Researcher: The target is ribosomal RNA large subunit methyltransferase H.

Target sequence: MKINIYAILKPTADNFDQIIKEFIKMSSKYAKVEVHYIFNKNIAKAQTIGEKESQLAYSQTYEPLLKGYNIALDVLGKRVDTYAFSSLIDNKNEVNFFIGGAYGFQREFLNKCDSVISLSDLTMAHKVANVVLTEQIFRSLCIQNNHPYHK

Starting minibinder: GDDDDDDDDDEDRKRMQRLRKAMYNLLEDSIKNGFFDFGSDENAEFLADLFLRTAKDRAKSGFISQEEVDQFRRLYDRFIAALRSQ

The predicted pose of the binder on its target:
């Protein structure tokens, strides 16, 4: 099983990144989890112009990456608990998560995804969303593989 | 309890300790340096709750001691107090 996480974010080495790395490494016995930070000149320029230009730049970046089972994280998406999240990714060969940039997604891009979900009612900062997502992935893999939290 | 035949658990213990330290450091640094990277107070609280739950779950697995969970809980309480007093 392969899981890709795409985020519109400049890569930085910080305390959030270390937490994300540890969840990915713990998941590695069940799935190959990769985080892809994307921040290019088109995105940078679009974000100085406005919301619609930014959303278009995110879509242009993400549409060629649509492959396997595609899930967008959006605050207006369907709220999922841990078991619903686990069921969503169960029995998939490849899952792609898309985290929007600061201005969110075009509706047209969301309509191309297989699911649009929310992990909370809150708009999450990019690094917070990545920590939550990687934790949920790890927890879901533990549920699916009957990994006990207590040994 | 634990059996020596579970050699993979030694690597899991090391990673759980690195995770605990990374979560602890993020919360502690935020008390001292501010909460800007969380994006909102609600996100900061949500993430602190997730970290405390993670520590409790790892104690059930035997990778983190109850004393380490108690230490994390005291930090959590300080974090929430600082967050609400800013």
């Amino acid at each position: 099983m392969k899981i890709n996480i795409y985020a519109i974010l400049k890569p930085t080495a910080d305390n959030f990144d270390q937490i994300i790395k540890e969840f990915i490494k713990m998941s590695s016995k069940y799935a190959k989890v990769e985080v892809h930070y994307i921040f290019n000149k088109n995105i940078a320029k679009a974000q100085t112009i406005g919301e619609k230009e930014s959303q278009l730049a995110y879509s242009q970046t993400y549409e060629p990456l649509l492959k396997g089972y595609n899930i967008a994280l959006d605050v207006l998406g369907k709220r999922v608990d841990t078991y619903a999240f686990s069921s969503l990714i169960d029995n998939k060969n490849e899952v792609n998560f898309f985290i929007g940039g600061a201005y969110g997604f075009q509706r047209e891009f969301l309509n191309k995804c297989d699911s649009v979900i929310s992990l909370s009612d809150l708009t999450m900062a990019h690094k917070v969303a990545n920590v939550v997502l990687t934790e949920q992935i790890f927890r879901s893999l533990c549920i699916q593989n009957n990994h006990p939290y207590h040994k | 309890g634990d059996d020596d035949d579970d050699d993979d658990d030694d690597e899991d213990r090391k990673r759980m300790q690195r995770l605990r330290k990374a979560m602890y450091n993020l919360l502690e640094d935020s008390i001292k340096n501010g909460f800007f990277d969380f994006g909102s107070d609600e996100n900061a609280e949500f993430l602190a709750d997730l970290f405390l739950r993670t520590a409790k779950d790892r104690a059930k697995s035997g990778f983190i001691s109850q004393e380490e969970v108690d230490q994390f809980r005291r930090l959590y309480d300080r974090f929430i107090a600082a967050l609400r007093s800013q």

Modeller: All the structures and binding outcomes here are computed predictions, not measurements.

Researcher: In the first trial, does L50H+K60R lose affinity for the target?

Modeller: No, predicted affinity is preserved. In the binder's second helix, Leu50 rests against target Glu135, and histidine adds a hydrogen bond there. Position 60 has no lasting contact either way. Binder Phe46 and Asp57 lose contacts, perhaps offsetting the new bond. The starting design remains the parent.

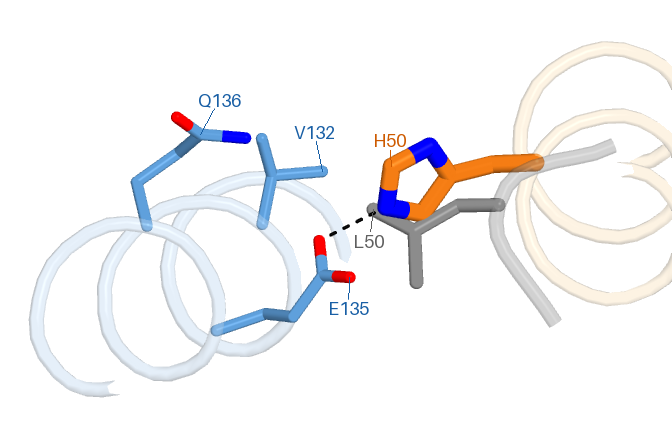
L50H is shown with target Val132, Glu135 and Gln136, with the old side chain gray, the new one orange and target residues blue. Dashes in these pictures mark polar contacts in a single prediction; the text counts only contacts that most of the models share.

Researcher: Should L47I+L50S bind worse than the parent?

Modeller: Yes, it is expected to. On the second helix, Leu47 touches target Phe16 and Val131, whereas isoleucine touches Val128 and Val131. The small Ser50 no longer reaches target Glu135. Either loss of packing could be responsible, and neither substitution stays.

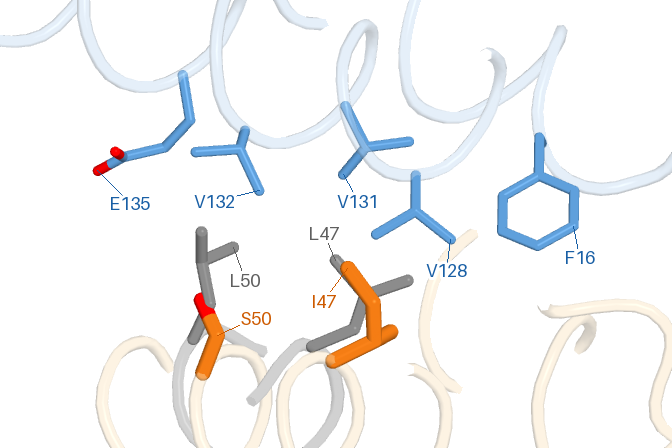
L47I+L50S is shown with target Phe16, Val128, Val131, Val132 and Glu135.

Researcher: Does L19E+R58G improve binding?

Modeller: No, the prediction is a large regression. Leu19, in the binder's first helix, lies against target Glu22, Phe23 and Met26. Glutamate keeps those neighbours but puts a negative charge beside an acid and two nonpolar side chains. Gly58 gives up the arginine's packing on target Tyr149 and may loosen the second helix. The parent stands.

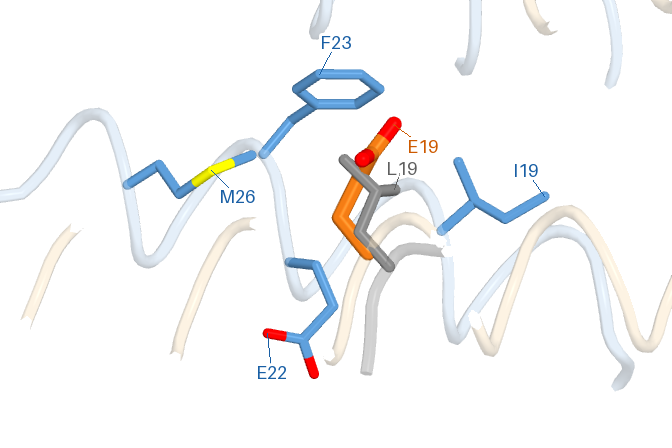
L19E is shown with target Ile19, Glu22, Phe23 and Met26.

Researcher: Does D57R+F63Y lose affinity?

Modeller: No, it gains predicted affinity and becomes the parent. On the second helix, Asp57 forms a salt bridge with target Arg139. Arginine replaces that with a like-charge approach but reaches target Lys151. In the following loop, Phe63 has no stable contact, while tyrosine grazes target His147 and Pro148. Added contact with the target's tail may help, though neither substitution can be credited alone.

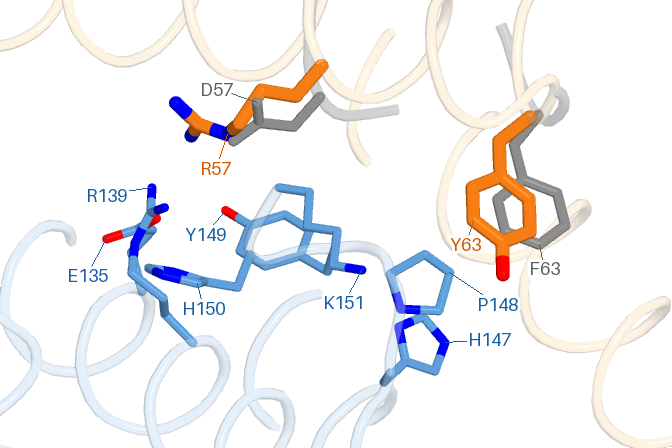
D57R+F63Y is shown with target Glu135, Arg139 and His147 through Lys151.

Researcher: Would you expect L19F+R57M to bind worse than this new parent?

Modeller: Yes, far worse, so it is dropped. Phe19 has the same target neighbours as leucine, but its ring may fit them poorly. Met57 lies against target Arg139 in place of Lys151. Binder Met16 also loses target Phe138, and binder Arg58 loses its hydrogen bond to the backbone of target Tyr149.

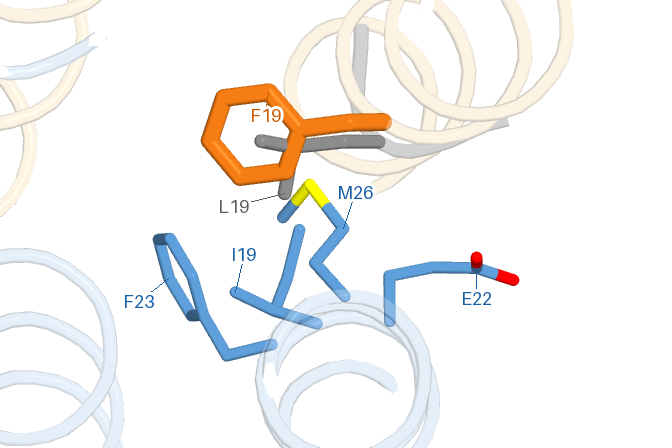
L19F is shown with target Ile19, Glu22, Phe23 and Met26.

Researcher: Is N25L+T54Y an improvement?

Modeller: No, modelled binding is neither better nor worse. On the first helix, leucine firms up Asn25's faint contact with target Asn15. On the second, tyrosine packs against target Tyr149, as Thr54 already does. Binder Leu50 and Arg57 lose packing, which may cancel any benefit. The parent is unchanged.

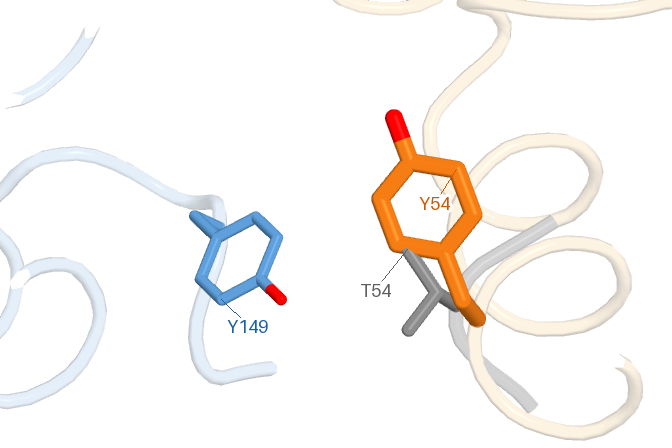
T54Y is shown with target Tyr149.

Researcher: Does L19T+R57E cost affinity?

Modeller: Yes, a large loss is predicted. The shorter, more polar Thr19 keeps target Phe23 and Met26 but leaves Glu22. Glu57 trades contact with target Lys151 for a salt bridge to Arg139, and binder Arg58 again loses its hydrogen bond. Restoring the charge pair is apparently not enough, and both substitutions are discarded.

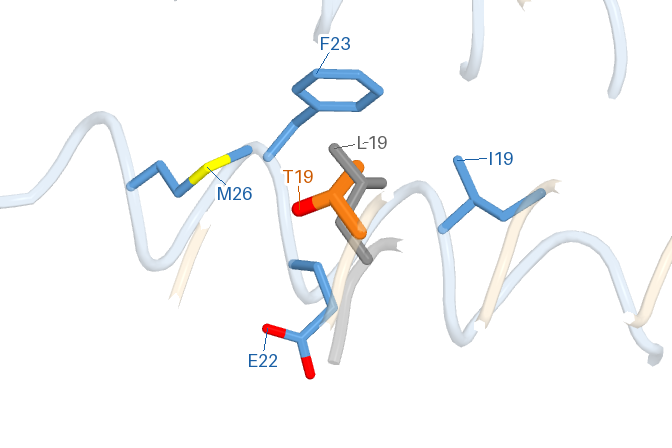
L19T is shown with target Ile19, Glu22, Phe23 and Met26.

Researcher: Should M23L+D29E, both in the first helix, bind worse?

Modeller: Yes, much worse in the prediction, so the parent stays. Leu23 meets target Ile19 as methionine does, and Glu29 skims target Asn15 as aspartate does. Binder Asn43 loses packing on target Met124, but the contacts don't explain a drop this large.

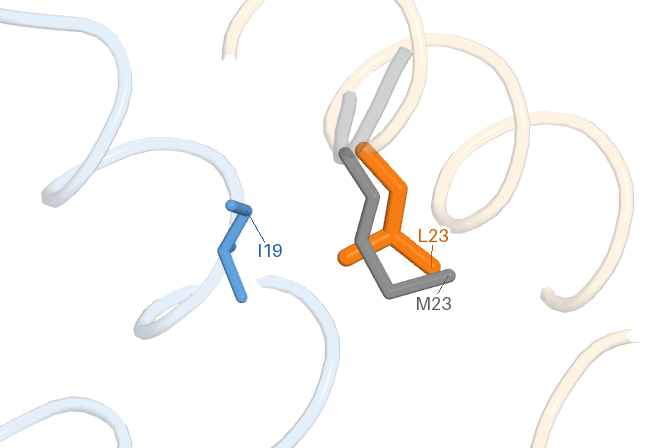
M23L is shown with target Ile19.

Researcher: Does L19F+M23F improve on the parent?

Modeller: No, it is a large computed regression and is set aside. Phe19 again keeps leucine's neighbours, but the binder's new Phe23 loses methionine's hold on target Ile19. Binder Asp12, Met16 and Arg58 lose contacts too. Rigid rings on successive helical turns may be too bulky here.

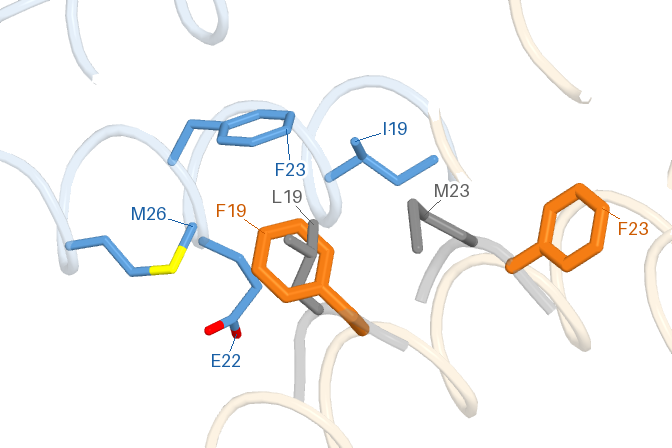
L19F+M23F is shown with target Ile19, Glu22, Phe23 and Met26.

Researcher: Is affinity lost with R15D+D37G?

Modeller: No, it is predicted to rise, and this becomes the parent. On the first helix, Arg15 lies against target Met26 and the similarly positive Lys25. Aspartate keeps Met26 and forms a salt bridge with Lys25, as binder Glu11 now does too. In the loop, Asp37 packs against target Phe16, while glycine only brushes Phe16, Ala125 and Val128. Better charge matching is a plausible cause, but the glycine may contribute.

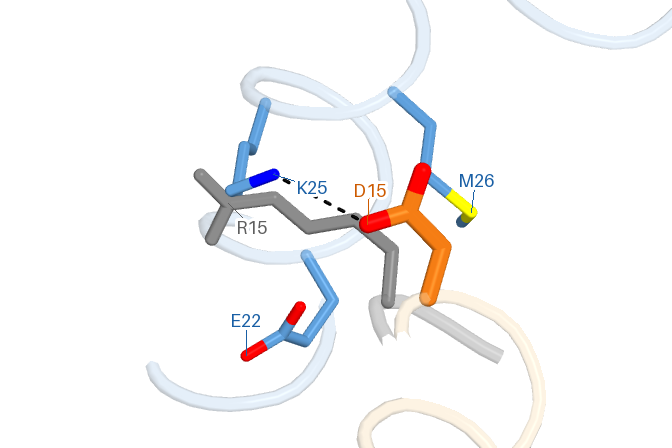
R15D is shown with target Glu22, Lys25 and Met26.

Researcher: Should L26P+F51Y bind worse than that?

Modeller: Yes, far worse by prediction, and it is not kept. In the parent, Leu26 covers target Asn15, Phe16 and Ile19, and second-helix Phe51 meets target Ile19 and Val131. The variant has no reliable bound arrangement, so its contacts are unknown. Proline could disrupt the first helix, and tyrosine could push a hydroxyl into a nonpolar patch.

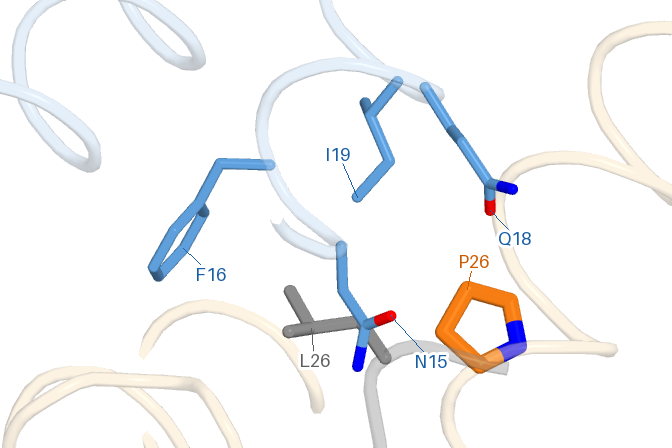
L26P is shown with target Asn15, Phe16, Gln18 and Ile19.

Researcher: Does M16F+L50F bring an improvement?

Modeller: No, predicted binding is level, so the parent remains. First-helix Met16 touches target Met26, Phe138 and Tyr149, and phenylalanine adds His147. Phe50 packs against target Glu135, which leucine now hardly reaches. Binder Met23 loses target Phe23. There seems to be room for both rings, without net benefit.

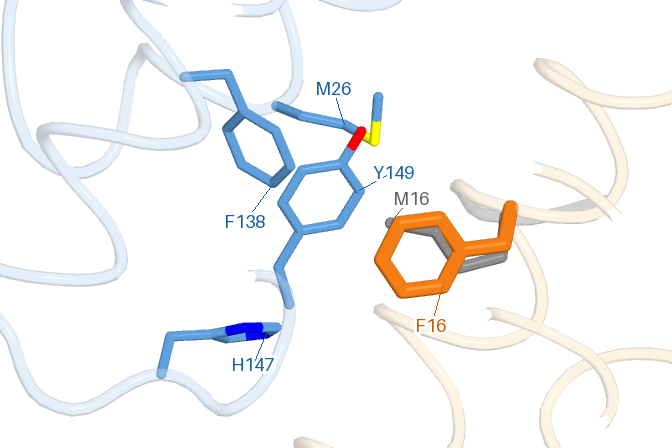
M16F is shown with target Met26, Phe138, His147 and Tyr149.

Researcher: Does L50F+K60R lose affinity?

Modeller: No, computed affinity holds, and the parent is retained. Phe50 again makes fuller contact with target Glu135, while Arg60, like lysine, finds no lasting partner. Extra nonpolar surface against a charged residue may be worth little.

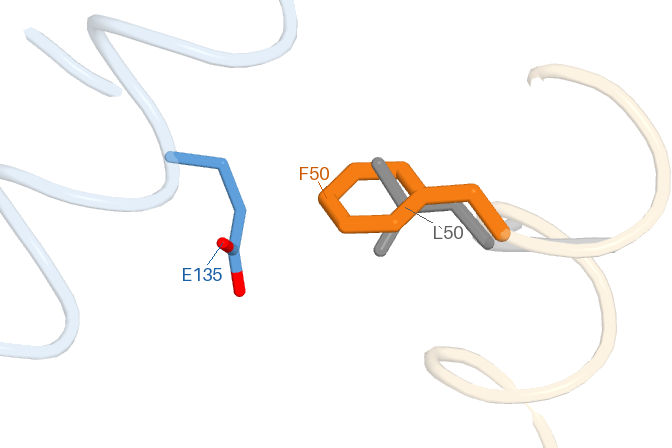
L50F is shown with target Glu135.

Researcher: Should A22L+L50F bind worse?

Modeller: No, it is expected to bind about as well, leaving the parent in place. First-helix Ala22 touches target Gln18 and Ile19, and leucine extends to Glu22. Phe50 meets target Glu135 as before. However, binder Leu19 loses target Met26 and binder Asp15 nears the like-charged target Glu22, possibly offsetting the added packing.

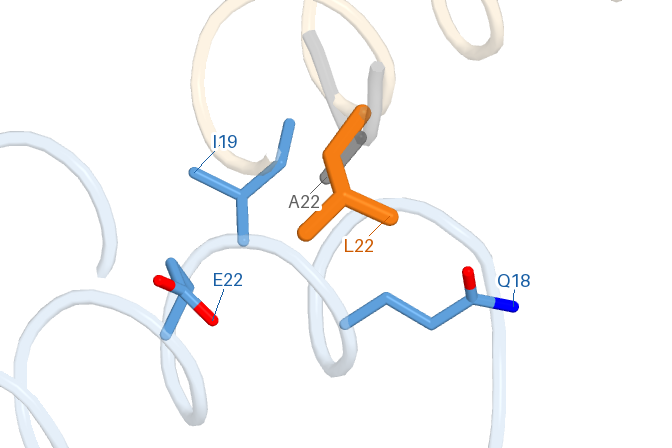
A22L is shown with target Gln18, Ile19 and Glu22.

Researcher: Is L19Q+L26I an improvement?

Modeller: No, a large regression is predicted, so neither carries forward. Gln19 hydrogen-bonds to the backbone of target Ile19 and packs on Ile19, Glu22 and Phe23, but gives up Met26. Ile26 keeps leucine's partners, while binder Asp29 loses its hydrogen bond to target Asn15. A polar amide may suit this largely nonpolar spot poorly, though isoleucine's branching could also matter.

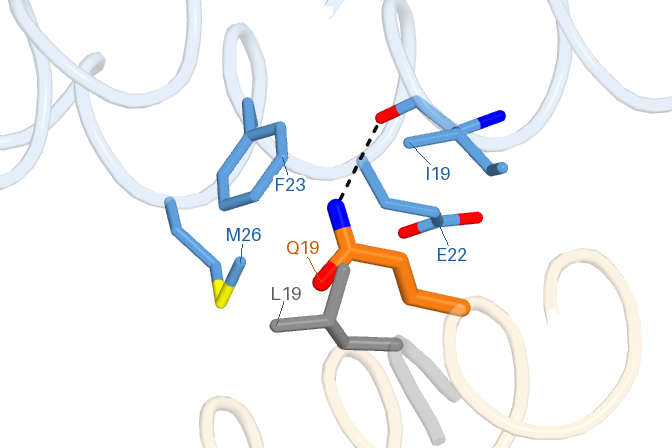
L19Q is shown with target Ile19, Glu22, Phe23 and Met26.

Researcher: Does R53D+Q71A give up affinity?

Modeller: No, modelled affinity is preserved. Positions 53 and 71, on the binder's second and third helices, have no persistent target contact before or after, which probably explains why even a charge reversal is tolerated. The parent stays.

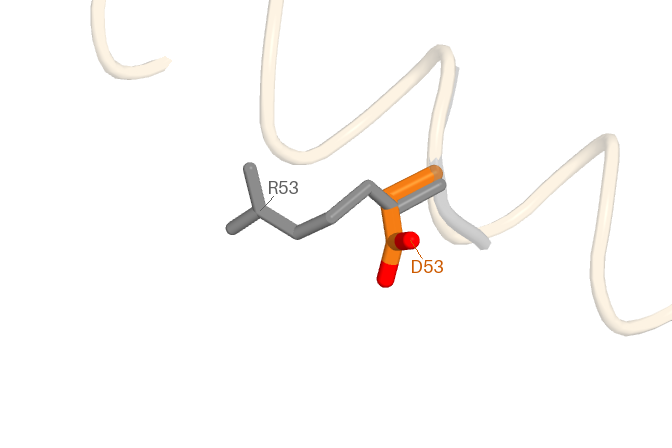
R53D is shown, with no target residue close enough to draw.

Researcher: Should R73Q+L75V bind worse?

Modeller: No, about the same in the prediction. Both positions are on the third helix and make no regular target contact, old or new. Binder Tyr63 settles against target Pro148, but the parent is not displaced.

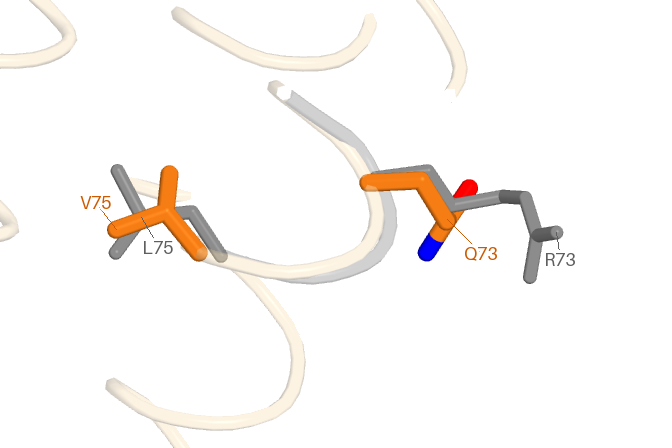
R73Q+L75V is shown, with no target residue near enough to include.

Researcher: Does R18L+S61H improve binding?

Modeller: No, predicted binding is no better or worse. First-helix Arg18 forms a salt bridge with target Glu22 while lying near the positive Lys25, and leucine keeps only the packing on Glu22. Second-helix Ser61 grazes target Pro148, whereas histidine packs against Pro148 and Lys151 and hydrogen-bonds to their backbones. Gains and losses may balance, and neither substitution is kept.

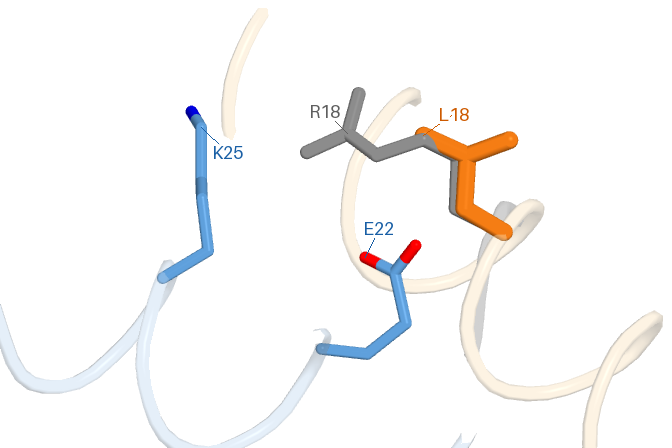
R18L is shown with target Glu22 and Lys25.

Researcher: Which design is best overall?

Modeller: The one carrying R15D+D37G+D57R+F63Y. It is predicted to bind better than the start, with a confidently modelled interface.

Final sequence: GDDDDDDDDDEDRKDMQRLRKAMYNLLEDSIKNGFFGFGSDENAEFLADLFLRTAKRRAKSGYISQEEVDQFRRLYDRFIAALRSQ

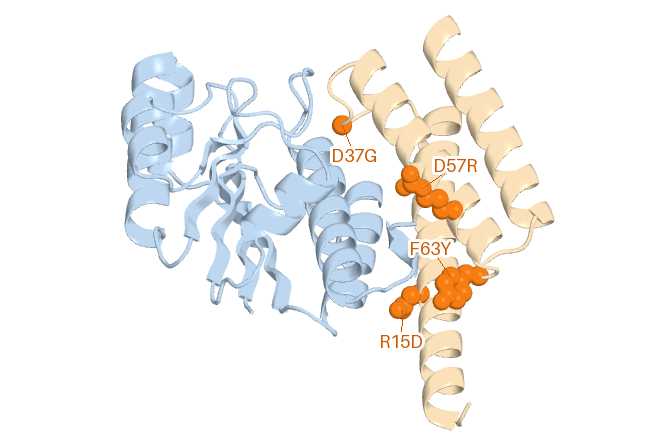
The whole final complex is shown with the target pale blue, the binder pale orange and the side chains that differ from the start as orange spheres.

Researcher: What does this target want from a binder?

Modeller: The predictions favor a nonpolar core on two helices. Binder Met16, Leu19, Met23 and Leu26 cover target Phe16, Ile19, Phe23, Met26 and Phe138. Binder Phe46, Leu47 and Phe51 extend that surface to target Val131 and Val132.

At the edges, they favor acids at binder positions 11, 12 and 15, facing target Lys25 and Lys29, together with Gly37. Binder Arg57, paired with Tyr63, reaches the target's tail, where binder Arg58 hydrogen-bonds to the Tyr149 backbone.

They argue against replacing binder Leu19 or Met23. Every such variant is predicted to bind far worse, although each carries a second substitution. Proline at 26 combined with tyrosine at 51 is also disfavored, as is isoleucine at 47 with serine at 50. Extra bulk at binder positions 16, 22, 50 and 54 appears tolerated, but added contacts there bring no predicted gain in the combinations tried.